A leucine formed the very tip of the target, a BFN domain-containing protein from unclassified Acidobacteriota, closing a tail rich in charged residues. The binder set against it was an 81-residue minibinder. Structures and effects on binding alike were computed from predictions of the interface, and none was measured.

The target sequence was: MKKRVFLFVGLFCIVAQPLVAQRPNDAVEVKVENLQATPLGVSVTLRAHNSRDRIQMMIGFPEGQSIALAMRHEKGPRPIAHDLFKDFLDRNGWQVQRVVIRALQGGTFMADLTLEKERETQVYDARPSDAMAIGLRYDAKIFVNKEVFEQQKQEEEREEVKPKEPDTLRL

The starting binder was: MSSSERNRRFIARVLKNYLKRRLEGYPNLRDIRVRFDEDGIIRIIFSTKSGRRYELTEPYAELNAGRLARILRKIREALGE

Computed backbone of the complex, before any changes:
Amino acid sequence: MKKRVFLFVGLFCIVAQPLVAQRPNDAVEVKVENLQATPLGVSVTLRAHNSRDRIQMMIGFPEGQSIALAMRHEKGPRPIAHDLFKDFLDRNGWQVQRVVIRALQGGTFMADLTLEKERETQVYDARPSDAMAIGLRYDAKIFVNKEVFEQQKQEEEREEVKPKEPDTLRL
Amino acid sequence: MSSSERNRRFIARVLKNYLKRRLEGYPNLRDIRVRFDEDGIIRIIFSTKSGRRYELTEPYAELNAGRLARILRKIREALGE
Repeated sequence: MKKRVFLFVGLFCIVAQPLVAQRPNDAVEVKVENLQATPLGVSVTLRAHNSRDRIQMMIGFPEGQSIALAMRHEKGPRPIAHDLFKDFLDRNGWQVQRVVIRALQGGTFMADLTLEKERETQVYDARPSDAMAIGLRYDAKIFVNKEVFEQQKQEEEREEVKPKEPDTLRL
Repeated sequence: MSSSERNRRFIARVLKNYLKRRLEGYPNLRDIRVRFDEDGIIRIIFSTKSGRRYELTEPYAELNAGRLARILRKIREALGE
């Protein structure tokens, strides 16, 4: 240790905070916490790795089943589109580097699927359900841009207004 | 906010967005809101450009594709188009 000053306690506090930000957009790693069938589709809960922050989205039943299979590293009796895409990637030397849920606009989540081959990368716009289903087949990490948590919170706050109007016609 | 309340608000928001998309072709619709209360009842509240307000209620436990189609039909009839 070339620095013979025992001020590393203070330096530790300073260094630990700035260096944990790894991406320019401050994306947060998440894991699939829950998949739940509902009358409206499959509810997916993503939990941030280092906090209690959560993202909820509703996806189709086929995509929900595909994600569940991918998490267990299982296949159904016949290949589905996500299995065929994985086979195409494998045969051409591609794999999934990461999935990023980058935005929530008007109730629609948007994702980037990043593919990698040796030192080449390609980024594809995808539905989060497809990106996760494919990415989880490769054990790829899933990230959510921090702004997405704020966008979801703003949508939740706008929905808290209760009706105050006089008599409403019942249908 | 409790986990149960957050989930009810999420379900309500999903349903509202679904209804808004299916009603985009109905210019008489002014606004639409959805509540999902602790009593297990979904309440759909909407208004027309003339200011008339309507409410539909549906037990969440009975919700399905057929019920959603009936809900849309009732809203469209109330919108007069």

The binder's first helix laid Phe10 across the target's Gln56, Met57 and Met58, while its third strand paired with the backbone of the target's Leu169 and that terminal Leu171. Each round mutated the baseline, the best binder so far.

Round 1 combined S3E, I45L and R53H. Ser3 and Ile45 had no steady contacts, while Arg53 lay against the target's Glu165 and Thr168 and paired with its Leu169 backbone. With these mutations, engagement was predicted to be enhanced, and all were carried forward. Glu3 formed a salt bridge with the target's Arg54, Leu45 met its Lys164, and His53 kept the arginine's contacts. Binder Arg33 and Glu55 also gained polar links to the tail, so no single change could take the credit.

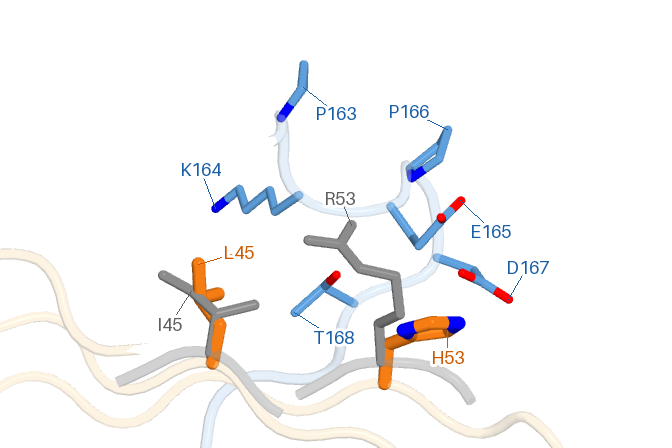
R53H and I45L beside target Pro163 through Thr168, with old side chains gray, new ones orange and target residues blue. These views use one predicted model apiece and draw its polar contacts as dashes; the text goes by what most predictions agree on, which may be fewer bonds.

Round 2 made L68Q in the second helix, where leucine had rested on the target's Leu40. Following this mutation, the target was expected to be bound better, and Gln68 joined the baseline. It hydrogen-bonded to the backbone of the target's Pro39, suggesting that this otherwise nonpolar loop had a use for a polar partner.

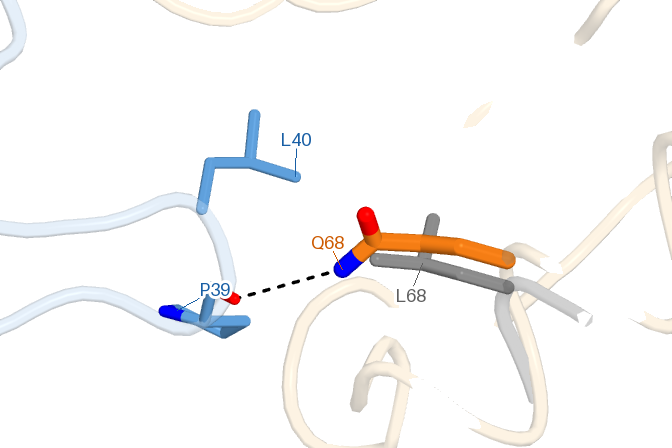
L68Q beside target Pro39 and Leu40.

Round 3 paired F10S with Q68L, removing the ring on target Gln56, Met57 and Met58 and the bond to target Pro39. This made for a far worse predicted binder, with no reliable placement on the target. The earlier Leu68 design had docked, which implicated Ser10, probably too small and polar to cover the methionines.

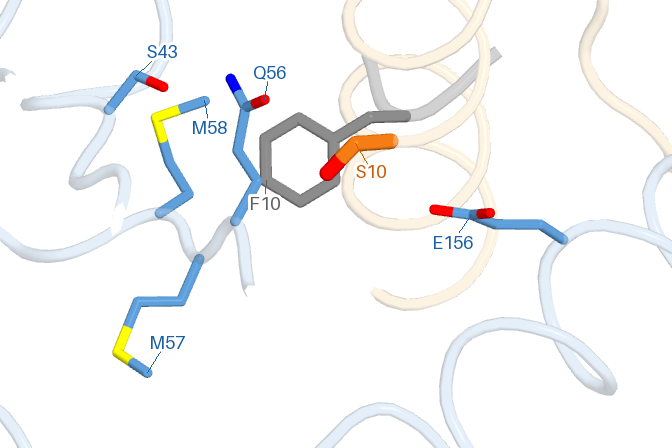
F10S with target Gln56, Met57 and Met58.

Round 4 introduced R6N and N17T in the first helix. Arg6 had bridged to the target's Glu156 while lying against its like-charged Arg54, and Asn17 had grazed its Gly107. The variant was predicted to bind more weakly than the baseline. Asn6 found no lasting partner, Thr17 only brushed target Gly106 and Gly107, and the Glu3 salt bridge disappeared. The long arginine may have contributed more than its repulsion cost.

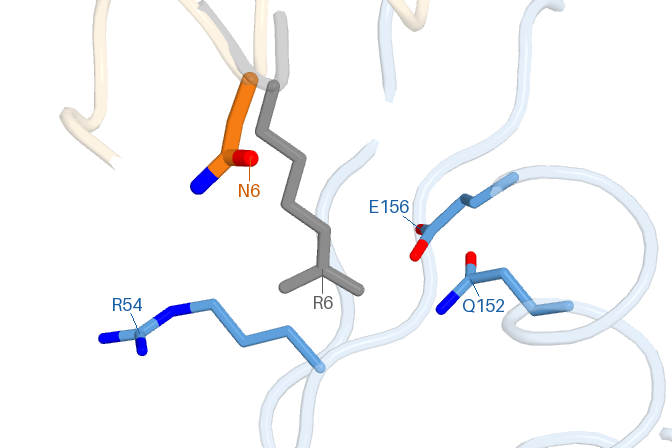
R6N with target Arg54, Gln152 and Glu156.

Round 5 tested E3I alone, replacing the partner of the target's Arg54. Engagement was predicted to be impaired. Ile3 made no steady contact, which supported the value of an acid opposite that arginine.

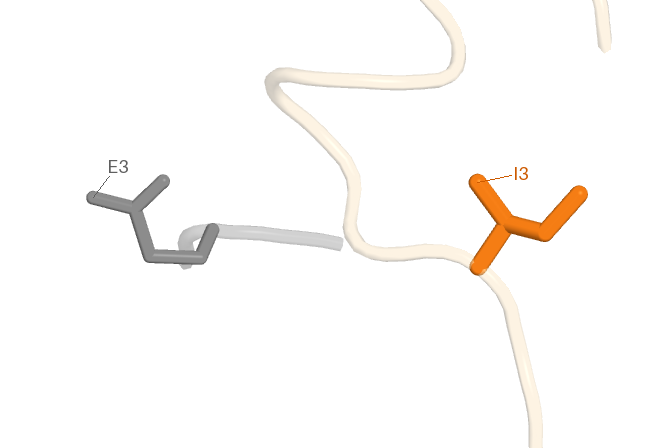
E3I, with the old binder overlaid on the new pose and no target residue near enough to draw.

Round 6 brought R9A and V14R. Arg9 had skimmed the target's Glu159, and Val14 had nestled against its Leu40 and Met58. The target was expected to be bound far worse than by the baseline. Ala9 made no stable contact, Arg14 kept only Met58, and binder Arg13 lost its salt bridge to target Glu155. A long, charged side chain on a hydrophobic patch was the likelier cause, though it was not tested alone.

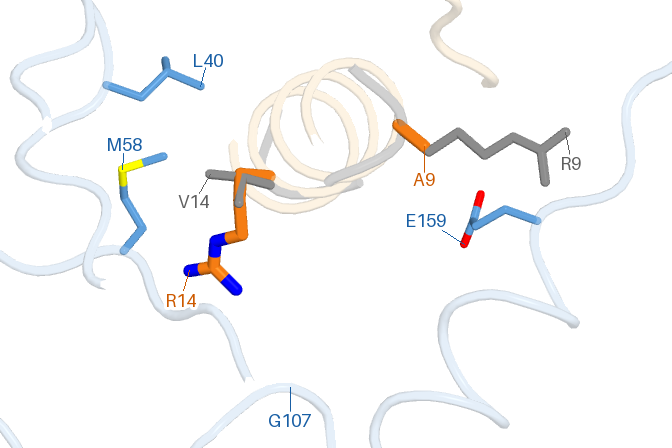
V14R and R9A with target Leu40, Met58, Gly107 and Glu159.

Round 7 placed H53Y and Y54E in the third strand. His53 had touched the target's Glu165 and Thr168 and paired with Leu169, while Tyr54 had covered its Leu169 and Leu171. These mutations made for a worse binder in the prediction. Tyr53 leaned on Leu169 without the backbone bond, Glu54 scarcely reached Leu171, and binder Arg33, Leu45 and Phe46 lost their tail contacts. A carboxylate was probably a poor substitute for a ring against the leucines.

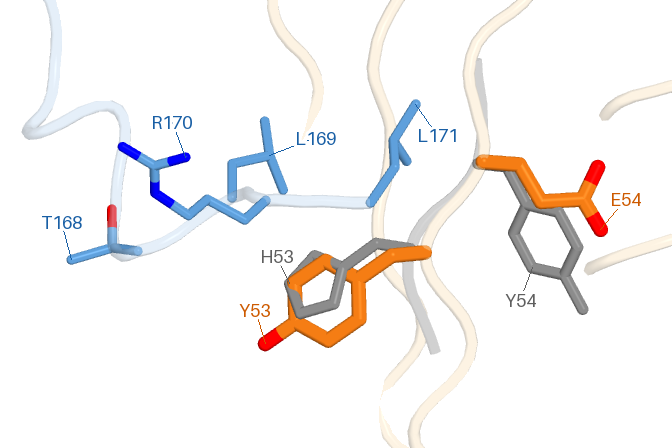
H53Y and Y54E near target Thr168 through Leu171, with the old binder overlaid on the new pose.

Round 8 combined F10Q and Q68V, at the positions touching the target's methionine-bearing strand and its Pro39 backbone. The variant was computed to bind far more weakly, and no trustworthy pose emerged. Valine may have contributed, but the result echoed round 3, suggesting that a longer polar side chain could not replace Phe10 either.

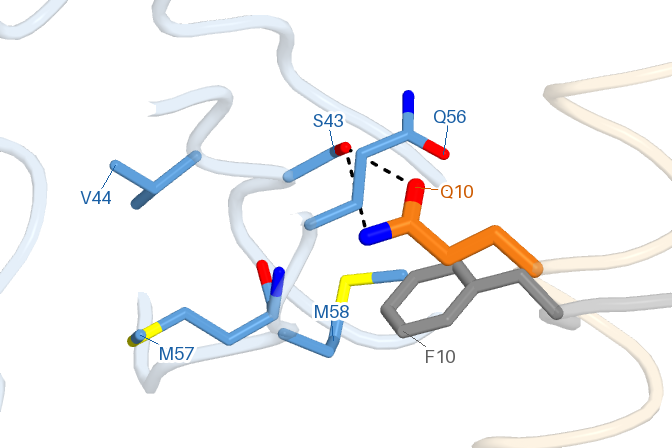
F10Q with target Gln56, Met57 and Met58.

Round 9 made R33E, E55F and K74E. Arg33 had bonded to the backbone of the target's Lys162, and Lys74 had just reached its Leu171. Glu55 had bridged to target Lys164 and Arg170 while pairing with the Leu169 and Leu171 backbone. Engagement was expected to be impaired. Glu33 lost contact, Glu74 remained marginal, and Phe55 merely rested on Leu169. The loss of both strand pairing and salt bridges plausibly loosened the tail.

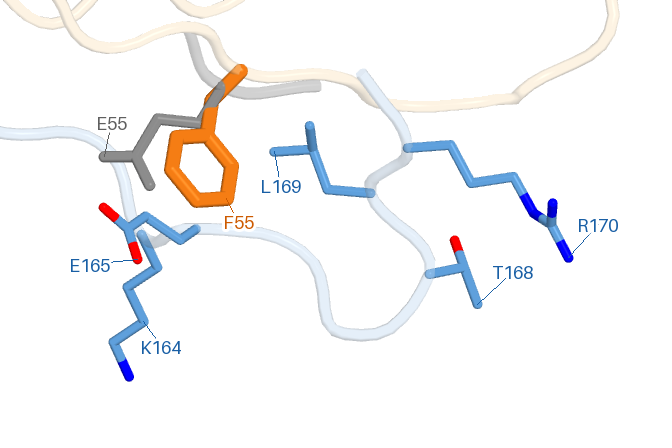
E55F with target Lys164, Leu169 and Arg170.

Round 10 joined R13H to Q68F. Arg13 had formed salt bridges with the target's Glu155 and Glu159, and Gln68 had held its Pro39 backbone. The target was predicted to be bound far worse. His13 still hydrogen-bonded to both glutamates, while Phe68 lay on target Leu40 with no bond to Pro39. Losing the charge pairs or that backbone bond could have mattered, but the contacts did not explain so large a drop.

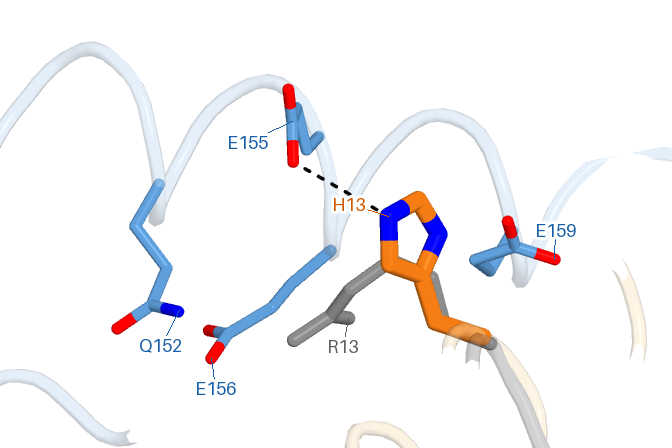
R13H with target Gln152, Glu155, Glu156 and Glu159.

Round 11 tested T57L, at a third-strand position with no steady contact. It made for an essentially unchanged binder in the prediction and was not kept. Leu57 settled against the target's Arg170, but a nonpolar touch on a flexible, charged side chain apparently added little.

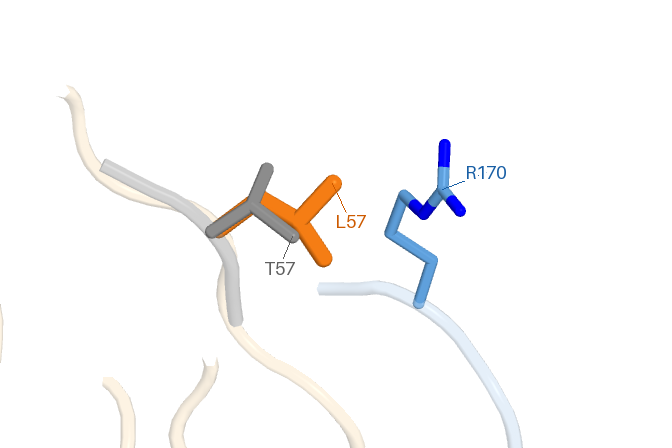
T57L beside target Arg170.

Round 12 combined E55Q, L56A and Y60F. Glu55 had supplied salt bridges and strand pairing to the tail, Leu56 had touched the target's Leu171, and Tyr60 its Pro39. Variant and baseline were predicted to bind about equally, so the baseline stood. Gln55 lost the bridges but kept the backbone bonds, Ala56 still met Leu171, and Phe60 spread over target Thr38, Pro39 and Leu40. Set beside round 9, this suggested that pairing mattered more than charge at position 55, although gains elsewhere, including a bridge from binder Arg35 to target Glu165, may have masked a loss.

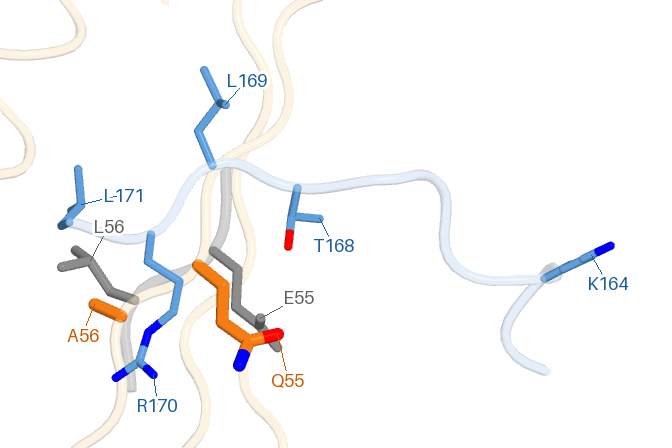
E55Q and L56A with target Lys164, Leu169, Arg170 and Leu171.

Round 13 made N17R, where asparagine had only grazed the target's Gly107. Engagement was expected to be roughly preserved, and the mutation was not retained. Arg17 lay against Gly107 and bridged to target Glu155. That glutamate already had binder Arg13 as a partner, perhaps leaving little to gain.

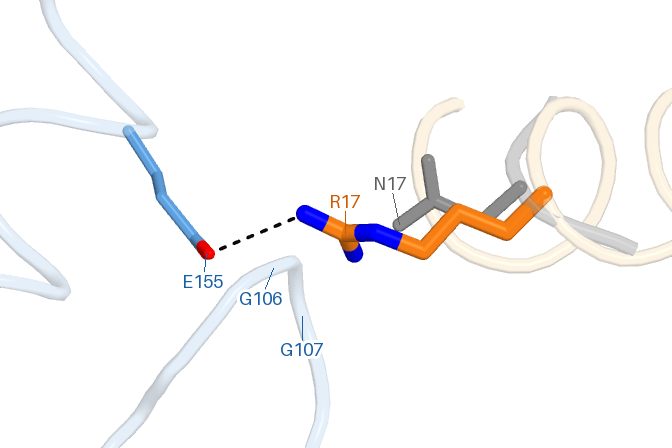
N17R with target Gly106, Gly107 and Glu155.

Round 14 paired R13W with N64G. Arg13 had bridged to the target's Glu155 and Glu159, while Asn64, in a loop, had no steady contact. The target was predicted to be bound better, and both mutations entered the baseline. Trp13 reached target Leu104, Gly107 and Phe109, lay along Glu155, Glu156 and Glu159, and hydrogen-bonded to Glu155. Gly64 lightly touched target Pro39, and Leu40 on that loop exchanged contact with binder Val14 for Tyr60. The broad indole probably covered nonpolar surface that arginine and histidine had missed, though the glycine may have helped too.

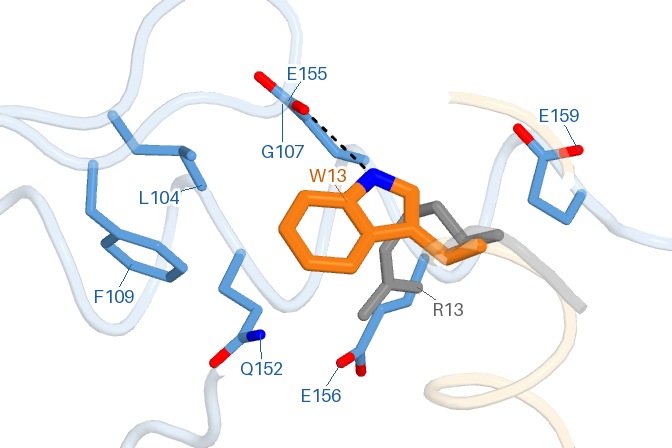
R13W with target Leu104, Gly107, Phe109, Glu155, Glu156 and Glu159.

Round 15 introduced N7L and V14A. Asn7 had hydrogen-bonded to the target's Gln56, and Val14 had rested on its Met58. These mutations made for a worse predicted binder. Leu7 found no steady partner, Ala14 still touched Met58, and binder Tyr60 lost target Leu40. The missing hydrogen bond, the smaller side chain or both could have been responsible.

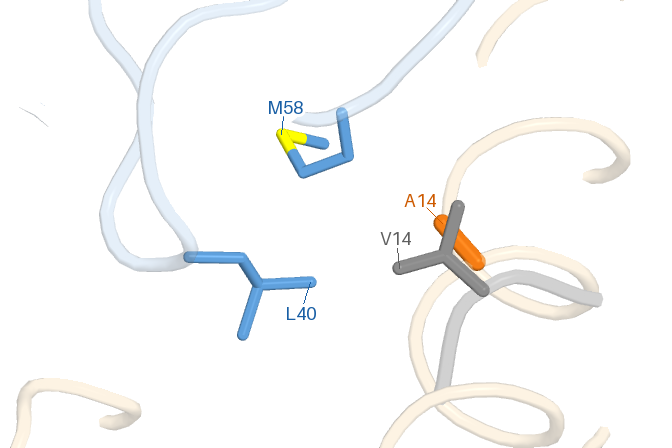
V14A with target Leu40 and Met58.

The best design overall was that of round 14, carrying S3E, R13W, I45L, R53H, N64G and L68Q. It was predicted to bind far better than the start, with a confidently modelled interface.

Its sequence was: MSESERNRRFIAWVLKNYLKRRLEGYPNLRDIRVRFDEDGIIRILFSTKSGRHYELTEPYAELGAGRQARILRKIREALGE

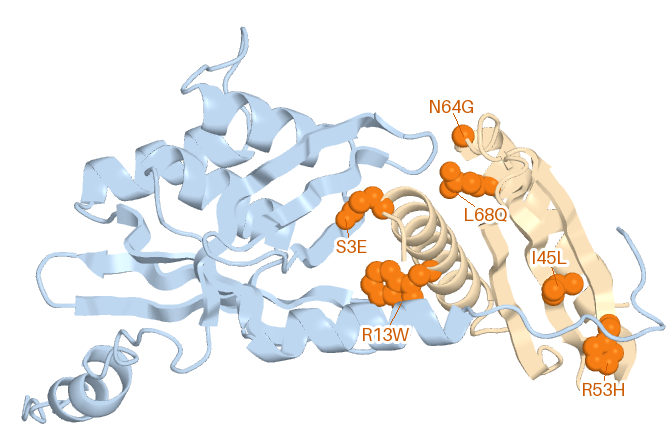
The final complex, with the target pale blue, the binder pale orange and side chains that differ from the start as orange spheres.

The predictions favored a first helix anchored by Phe10 on the target's Gln56 to Met58, with a compact hydrophobic residue such as Val14 beside Met58. At position 13 they favored tryptophan, tested together with Gly64, spanning the target's Leu104, Phe109 and nearby glutamates. Polar support came from an acid at position 3 and from Arg6, both facing target Arg54, and from Asn7 on target Gln56. At the target's Pro39 and Leu40, glutamine was preferred to leucine at position 68, although in the final model it touched Leu40 without its earlier backbone bond.

Along the tail, the predictions favored intact backbone pairing through positions 53 and 55, with an aromatic residue at 54 over the target's Leu169 and Leu171. Extra contacts from positions 17 and 57 brought no clear gain. The changes to avoid, mostly judged in combination, were polar residues at 10, arginine at 14, an acid at 54, nonpolar residues at 3 or 68, and anything that unpaired the strand from the target's tail.